Q: How does the starting nanobody sit on its target, a YopX protein domain-containing protein?

Target: MFGVDYRCFVSPNGKIKIRMMWASTVGWVGGYVQYGKNKDKITIVQVNYEEETNDEGRPYAVNSDWVEIIDGKVNGRYHFGYQGANFDNVFYINAKGKKFDFSQALENYEDCF

Starting binder: DVQLVESGGGLVQPGGSLRLSCVASGFTFSARGMGWVRQAPGKGLEWVSEIYRDGTTFYADSVKGRFAISRDNAKNTLYLQMNRLKPEDTAVYYCARGEPMFNILRYAGQGTQVTVSS

Co-folded model of the target and the binder:
């Protein structure tokens, strides 16, 4: 069984919009990010996944890190902090270490653009 | 493709009741946990309730005792019975499917507006 899930993110000034796709099947995950409807899909690979249970047991808080692969090489890194369906800590660190924050967007879950 | 179609929202007075429905397609409904999330004006998405494949249910503290989640696997339908509604329950409610490899709920529909106002 192969599942895909889409999420939209936006920079604080609204000018940068991201479509993220996560794909899963039994035993593996994969994904991409895309910065425009006709822009290249940038492969991301999960390199960290941490769950924290609260006292109630649901929903778990998750912190997950994914590196982007450009031209066959590891480049920047995305961090996704979420709980339930809410992403409350999303950022990208470029190869020079600069951090770019993003917020979850709900403008049509599959289009994003 | 996964489709989740919410209905049953509306305008009610405080203390009123509503029953939300969500018809699912594009996946084996009985094989997945399902849930409800909501977004109040100017707020992030709030997890409301979940129901597992075996019927086990979970609720956010803010709705416990007032809301009841249920499912009908034969009709591919998820329900949320909302009783004793309060103004703070005002939100767009989204049906969501559990994604076990990411431990996240995926919403896919337009949601249904619930407004609790005098």
């Amino acid at each position: 069984m192969f599942g895909v899930d889409y999420r939209c993110f936006v920079s604080p000034n609204g000018k940068i919009k991201i479509r993220m796709m996560w794909a899963s099947t039994v035993g593996w995950v994969g994904g991409y990010v895309q910065y425009g409807k006709n822009k290249d899909k940038i492969t991301i690979v999960q390199v960290n996944y941490e769950e924290e249970t609260n006292d109630e047991g649901r929903p778990y808080a998750v912190n997950s890190d994914w590196v982007e692969i450009i031209d066959g090489k590891v480049n920047g890194r995305y961090h996704f902090g979420y709980q339930g369906a809410n992403f409350d800590n999303v950022f990208y660190i470029n190869a020079k270490g600069k951090k770019f924050d993003f917020s979850q967007a709900l403008e049509n879950y599959e289009d994003c653009f | 493709d996964v489709q989740l179609v919410e209905s049953g929202g509306g305008l009610v007075q405080p203390g009123g009741s509503l029953r939300l429905s969500c018809v699912a397609s594009g996946f084996t409904f009985s094989a997945r946990g399902m849930g409800w999330v909501r977004q109040a004006p100017g707020k992030g998405l709030e997890w409301v309730s979940e129901i597992y494949r075996d019927g086990t249910t979970f609720y956010a503290d803010s709705v416990k005792g007032r809301f009841a989640i249920s499912r009908d696997n034969a009709k591919n339908t998820l329900y949320l019975q909302m009783n004793r509604l309060k103004p703070e329950d005002t939100a767009v409610y989204y049906c969501a499917r559990g994604e076990p490899m990411f431990n996240i709920l995926r919403y896919a529909g337009q949601g249904t507006q619930v407004t609790v106002s005098s």

A: Its long third loop lies across the target's strands. Binder F102 rests among target W22, V29 and W66, and binder I104 against target Y82 and F87. Binder W47, E50, Y52 and F58 gather around R58 on a target loop. Numbering is sequential along each chain, not by an antibody scheme. All structures and outcomes here come from computation, not experiment. Each step edits the best binder so far, the template.

Q: The first step is F102V, L105A and Y107R. F102 fills that aromatic patch, L105 makes backbone hydrogen bonds to target R7 and G84, and Y107 touches target L106. How does the variant compare with the template?

A: It is predicted to bind far worse, with no reliable placement on the target. Smaller side chains at 102 and 105 may leave the loop poorly supported, though the three edits cannot be separated.

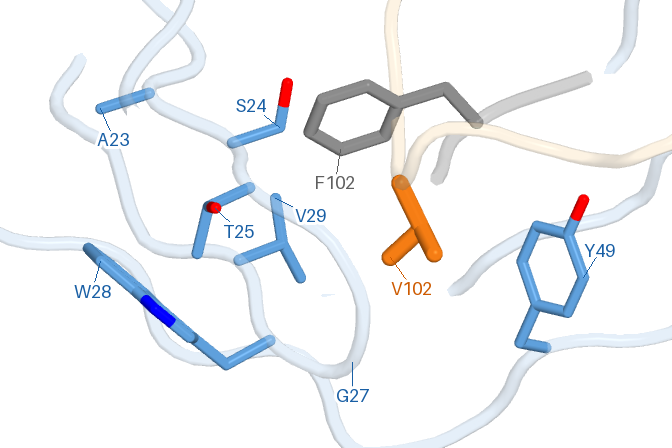
F102V near target A23, S24 and V29, with the old side chain gray, the new one orange and target residues blue. These views use one predicted model apiece and draw its polar contacts as dashes; the text counts only contacts that most of the models share.

Q: F58 lies against target R58, F102 against target W22 and W66, and Y107 against target L106. After F58Y, F102Y and Y107K, does the binder attach better?

A: No, it is modelled as attaching far less well, and its position is uncertain. Burying a hydroxyl at 102 could be costly, as could trading a ring for a charge beside the target's leucine.

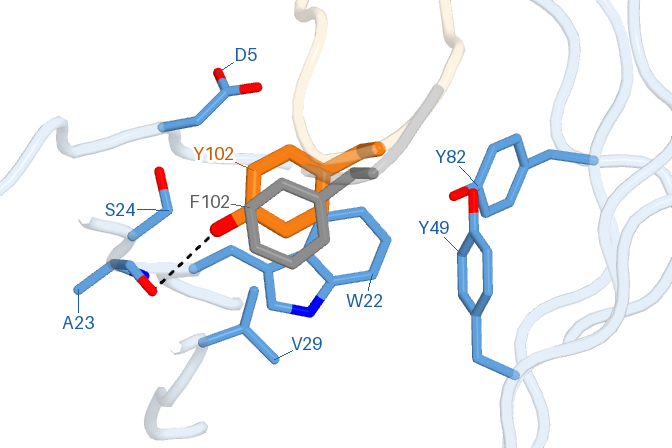
F102Y beside target W22, V29, Y49 and Y82.

Q: I104 contacts target Y82 and F87, and Y107 contacts target L106. Suppose I claim that I104V with Y107M makes a better binder. Do you agree?

A: I agree, it is predicted to bind better, and it becomes the template. V104 keeps both aromatic partners, M107 settles against target A85 and Y109, and binder L105 now nestles against target G84 and A85. A close approach of like charges, binder D61 and target E56, also disappears, although F102 loses its backbone bond to target Y49. The smaller valine and flexible methionine may together seat the loop more comfortably.

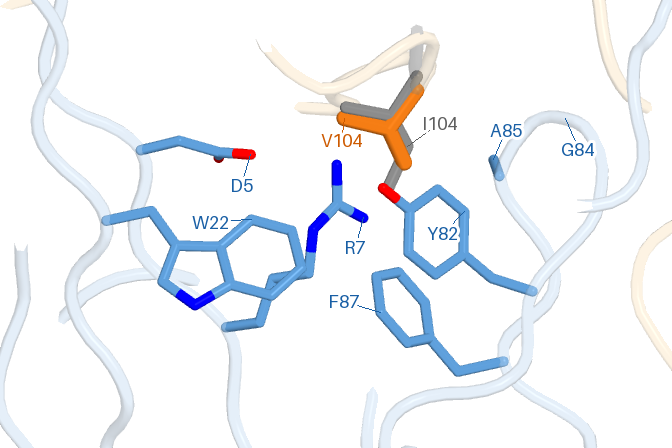
I104V among target R7, Y82 and F87.

Q: M101 rests on target S24 and V29, and V104 on target Y82 and F87. What would you expect from M101P with V104A?

A: Expect much weaker binding; no dependable complex emerges. Proline restricts the backbone and alanine offers the target's rings less surface, so either might unsettle the loop.

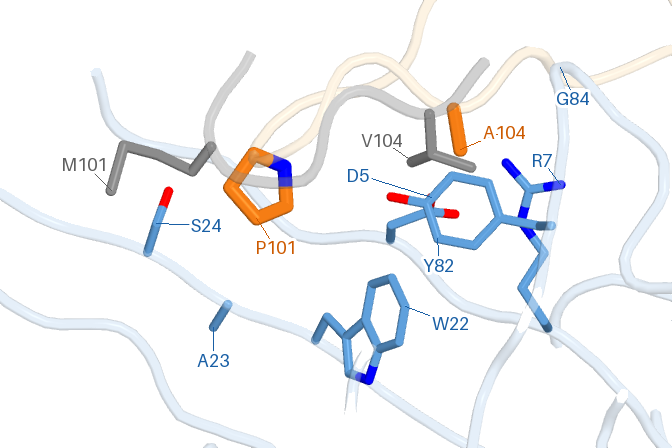
M101P and V104A near target W22, S24 and Y82.

Q: T57 has no steady contact, N103 hydrogen-bonds to target Y49 and E51 and touches Y60, and M107 meets target A85 and Y109. Do T57A, N103G and M107Y enhance binding?

A: No, they sharply reduce predicted binding and leave the pose unresolved. Glycine removes the amide that suits those polar partners, and tyrosine undoes part of the earlier successful pair. Both may contribute.

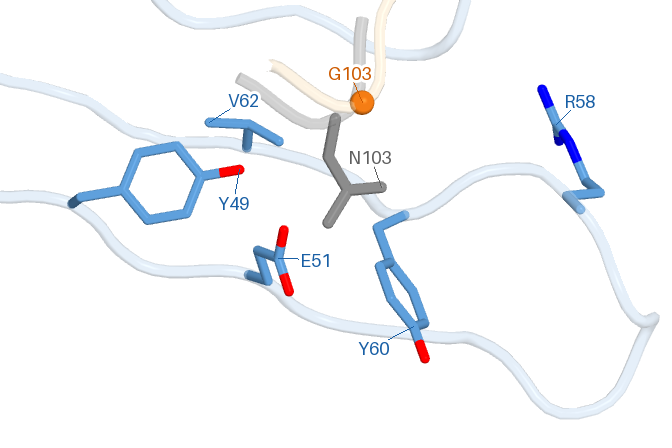
N103G beside target Y49, E51 and Y60.

Q: F102 sits by target W22, V29 and W66, while L105 lies along target G84 and A85. Would a variant with F102V and L105T outcompete the template?

A: No, it is predicted to lose by a wide margin, without a trustworthy pose. Both variants containing F102V have fared badly, which suggests that valine cannot fill the ring's space, but both also changed L105.

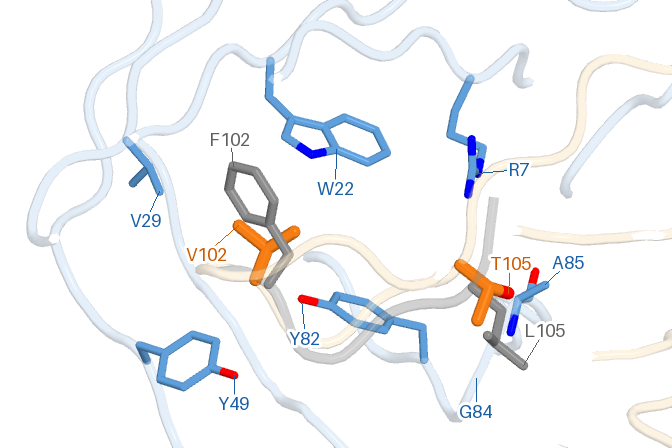
F102V and L105T with target W22, V29, G84 and A85.

Q: R32 has no lasting partner, and N103 bonds to target Y49 and E51. Following R32Y and N103G, how does the binder compare?

A: Its computed binding is worse than the template's. Y32 finds no partner either. G103 bonds to target Y49 through its backbone, but the contacts with target E51 and Y60 are gone, and binder D61 again approaches target E56. The missing asparagine side chain is a likely cause.

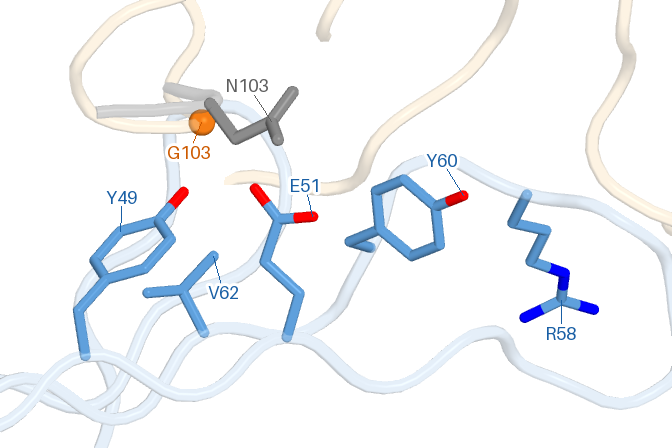
N103G near target Y49, E51, R58 and Y60.

Q: Take R32I, F102W and N103E. R32 is free of the target, F102 occupies the patch around target W22, and N103 bonds to target Y49 and E51. Does this attach better?

A: No, the prediction is far poorer attachment. I32 stays out of contact and W102 keeps most of the ring's partners. E103 forms a salt bridge with target R58, but loses both hydrogen bonds and puts a negative charge beside target E51. That repulsion plausibly outweighs the bridge, and tryptophan's bulk may add strain.

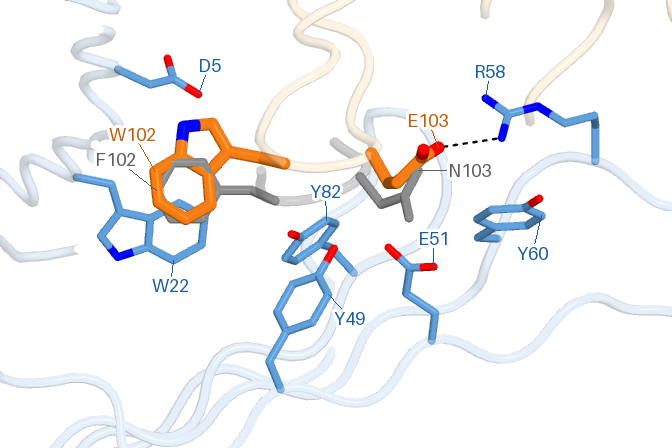
F102W and N103E among target W22, E51, R58 and Y60.

Q: A31 makes no steady contact, E50 pairs with target R58, and R106 engages target D5, E110 and the V4 backbone. Would you agree that A31D, E50W and R106A give a better binder?

A: I disagree; it is predicted to be far worse, and its placement is unclear. Two salt bridges are removed at once, probably depriving the binder of anchors on separate parts of the target.

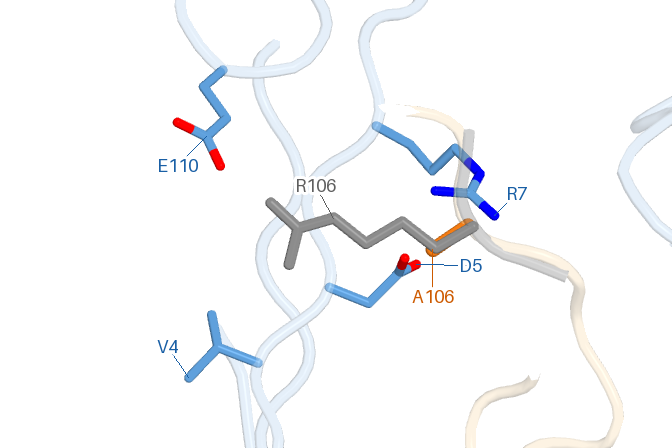
R106A with target V4, D5, R7 and E110.

Q: What should I expect from A31I, Y52E and M101S? A31 lacks a partner, Y52 leans on and hydrogen-bonds to target R58, and M101 touches target S24 and V29.

A: Expect much stronger binding, so all three edits join the template. E52 makes a salt bridge to target R58, which now lies against two binder glutamates, E50 and E52. Binder F58 also gains contact with target E56. I31 has no steady contact, and S101 only grazes the methionine's old partners. The added charge pair is the most evident explanation, though no variant isolates it.

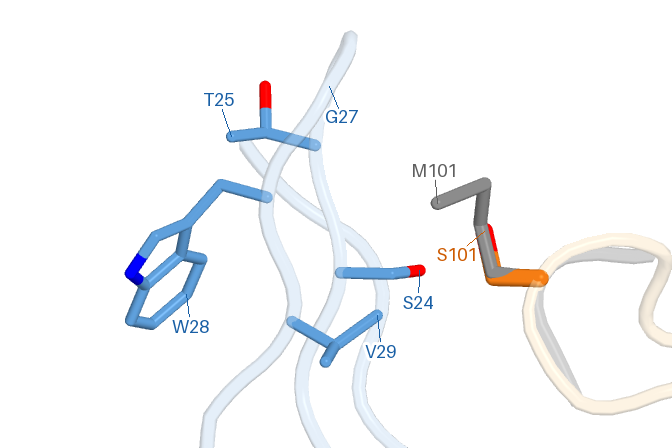
M101S beside target S24, G27 and V29.

Q: E50 bridges to target R58, N103 bonds to target Y49 and E51, and R106 holds target V4 and D5. Do E50W, N103S and R106Q enhance binding?

A: No, modelled binding falls steeply, and no convincing arrangement appears. Tryptophan cannot replace the acid's charge, while the shorter serine and glutamine may not reach the old partners.

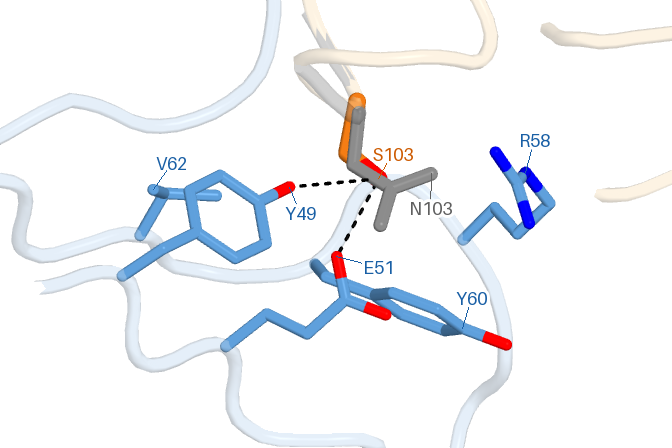
N103S near target Y49, E51 and Y60.

Q: F58 covers target E56, G57 and R58, S101 brushes target S24 and V29, and V104 meets target R7, Y82 and F87. Would F58Y, S101P and V104I outcompete the template?

A: No, the variant is expected to lose heavily. Y58 lets go of target G57, P101 rests on target S24, and I104 keeps valine's partners, while binder V37 parts from target A85. These modest changes do not readily explain so large a drop.

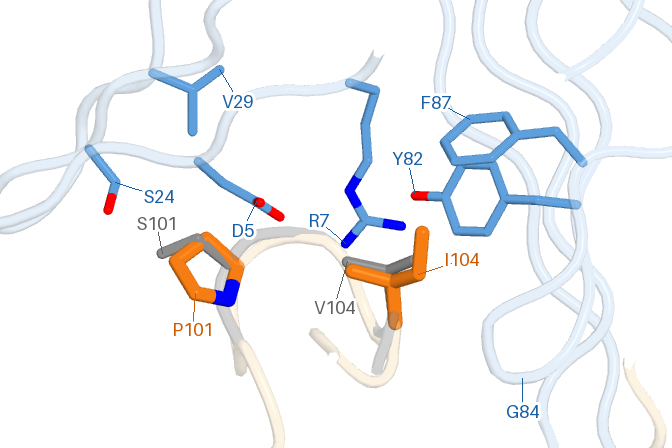
V104I and S101P with target S24, V29, Y82 and F87.

Q: E52 pairs with target R58, L105 follows target G84 and A85, and M107 touches target A85 and Y109. How does the binder compare after E52K, L105H and M107I?

A: It is computed to bind far worse. H105 keeps the backbone bonds and adds target P59, and I107 retains methionine's partners. K52, however, has no steady contact, and binder E50 and F58 both lose target R58. The lysine probably repels that arginine, disturbing the whole cluster.

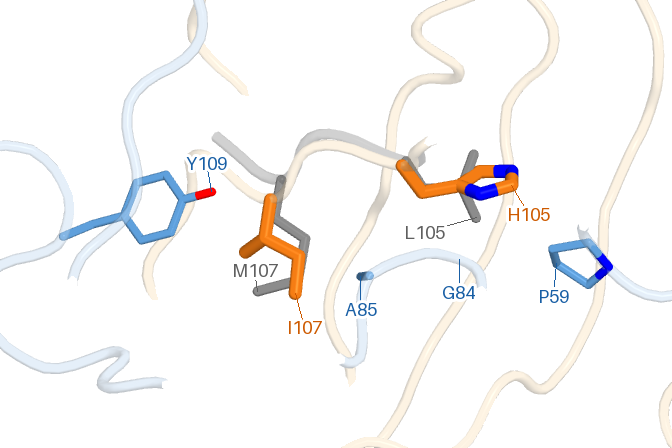
L105H and M107I beside target P59, G84, A85 and Y109.

Q: E50 holds target R58, F102 lies against target W22 and W66, and L105 against target G84 and A85. Is attachment better with E50L, F102K and L105I?

A: No, it is predicted to be far weaker, with no credible bound position. Losing a salt bridge and pushing a charge into a largely nonpolar patch are both plausible penalties.

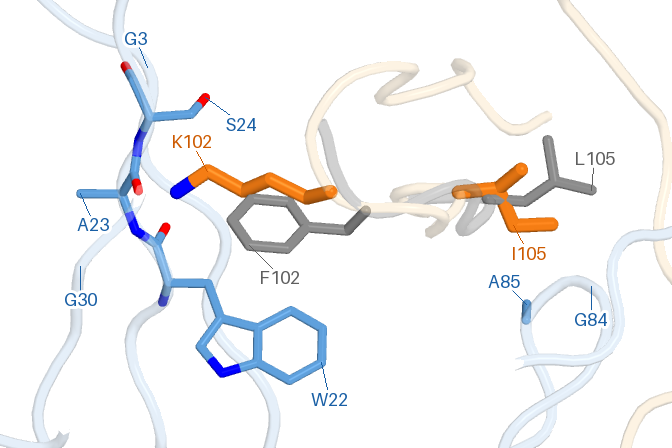
F102K and L105I, laid onto the earlier design's pose, near target W22, S24, G84 and A85.

Q: E50 pairs with target R58, S101 skims target S24 and V29, and V104 contacts target R7, Y82 and F87. Say I claim that E50K, S101N and V104L improve the binder. Agree or disagree?

A: Disagree; predicted binding is worse. K50 bonds to the backbone of target G57, N101 bonds to target S24, and L104 exchanges target R7 for W22. Yet both salt bridges to target R58 vanish, as does the one from binder K64 to target E56. The new hydrogen bonds apparently do not repay that loss.

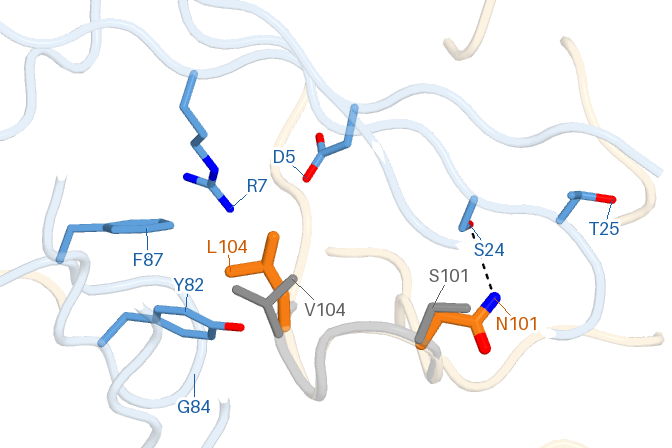
V104L and S101N among target R7, S24, Y82 and F87.

Q: F58 spans target E56 to R58, N103 engages target Y49, E51 and Y60, and V104 meets target R7, Y82 and F87. What would you expect of F58Y, N103G and V104I?

A: Expect far weaker binding. Y58 touches only target R58, G103 has just a backbone bond to target Y49, and I104 keeps the same neighbours. Binder V37 and L105 lose target A85, and binder K64 loses its salt bridge. V37 also came away when F58Y and V104I were combined before, so their added bulk may shift the binder, compounding the loss of the asparagine.

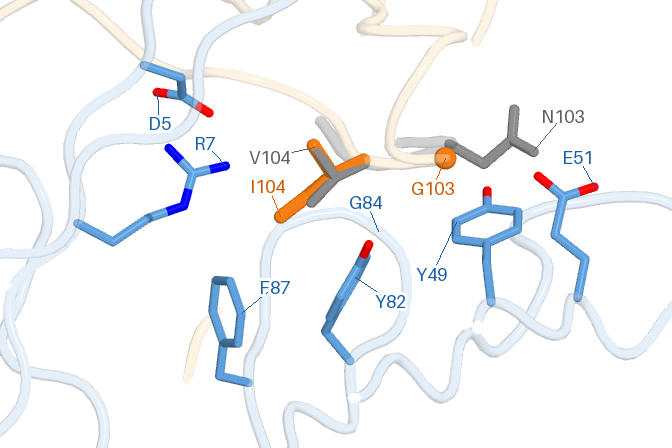
V104I and N103G with target Y49, E51, Y82 and F87.

Q: N103 bonds to target Y49 and E51, and L105 rests on target G84 and A85. Does N103F with L105S enhance binding?

A: No, it greatly reduces computed binding, and the binder cannot be placed with confidence. Phenylalanine cannot make the amide's hydrogen bonds and serine offers little nonpolar surface, so both sites probably suffer.

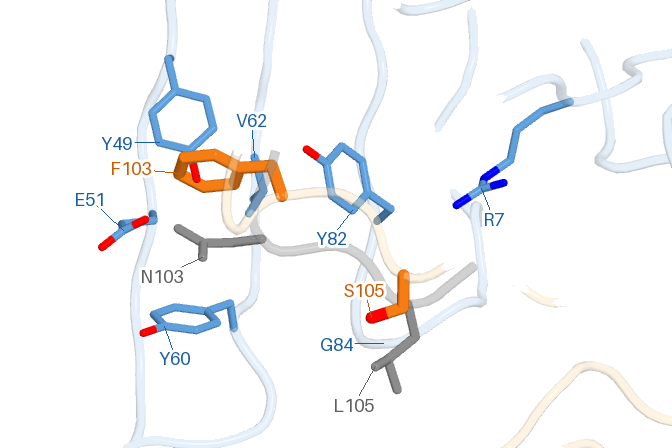
N103F and L105S, superposed on the earlier design's pose, near target Y49, E51, Y60 and G84.

Q: V104 sits against target R7, Y82 and F87, and L105 makes backbone bonds to target R7 and G84. Would V104N with L105Q outcompete the template?

A: No, it is predicted to fall far behind. Q105 preserves leucine's contacts. N104 gains hydrogen bonds to target D5 and R7 but leaves F87, while binder V37 and R106 stop pressing on target A85 and D5, respectively. Polar groups seem a poor exchange for nonpolar packing here.

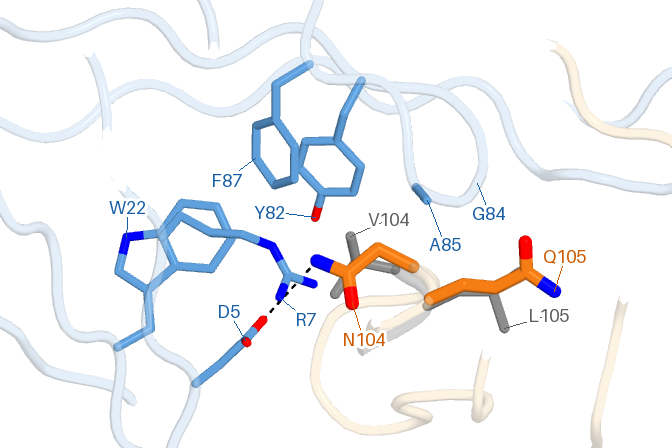
V104N and L105Q beside target D5, R7, Y82, G84 and F87.

Q: Which design comes out best overall?

A: The template carrying A31I, Y52E, M101S, I104V and Y107M, which is predicted to bind far better than the start.

Its sequence: DVQLVESGGGLVQPGGSLRLSCVASGFTFSIRGMGWVRQAPGKGLEWVSEIERDGTTFYADSVKGRFAISRDNAKNTLYLQMNRLKPEDTAVYYCARGEPSFNVLRMAGQGTQVTVSS

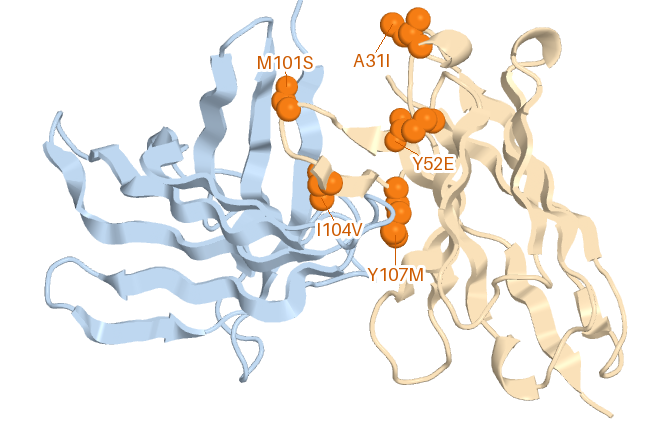
The whole final complex, with the target pale blue, the binder pale orange and side chains that differ from the start as orange spheres.

Q: What does this target want from a binder?

A: The predictions favor acids at binder positions 50 and 52 around target R58, flanked by binder W47 and F58, with K64 pairing with target E56. In the binder's long loop, they favor phenylalanine at 102 for the patch around target W22, and a neutral asparagine at 103 for target Y49 and E51. Compact valine at 104 suits target Y82 and F87, leucine at 105 lies along target G84 and A85, arginine at 106 reaches target V4 and D5, and methionine at 107 meets target A85 and Y109. Binder V37 and L45 add nonpolar support around target A85.

Since edits always came in groups, each preference is an inference. The predictions argue against lysine at 50 or 52, proline at 101, replacing F102, making 103 acidic, bulky or tiny, and making 104 and 105 polar. Above all, they favor keeping the salt bridges to target R58 and the loop's close nonpolar fit over trading them for extra hydrogen bonds.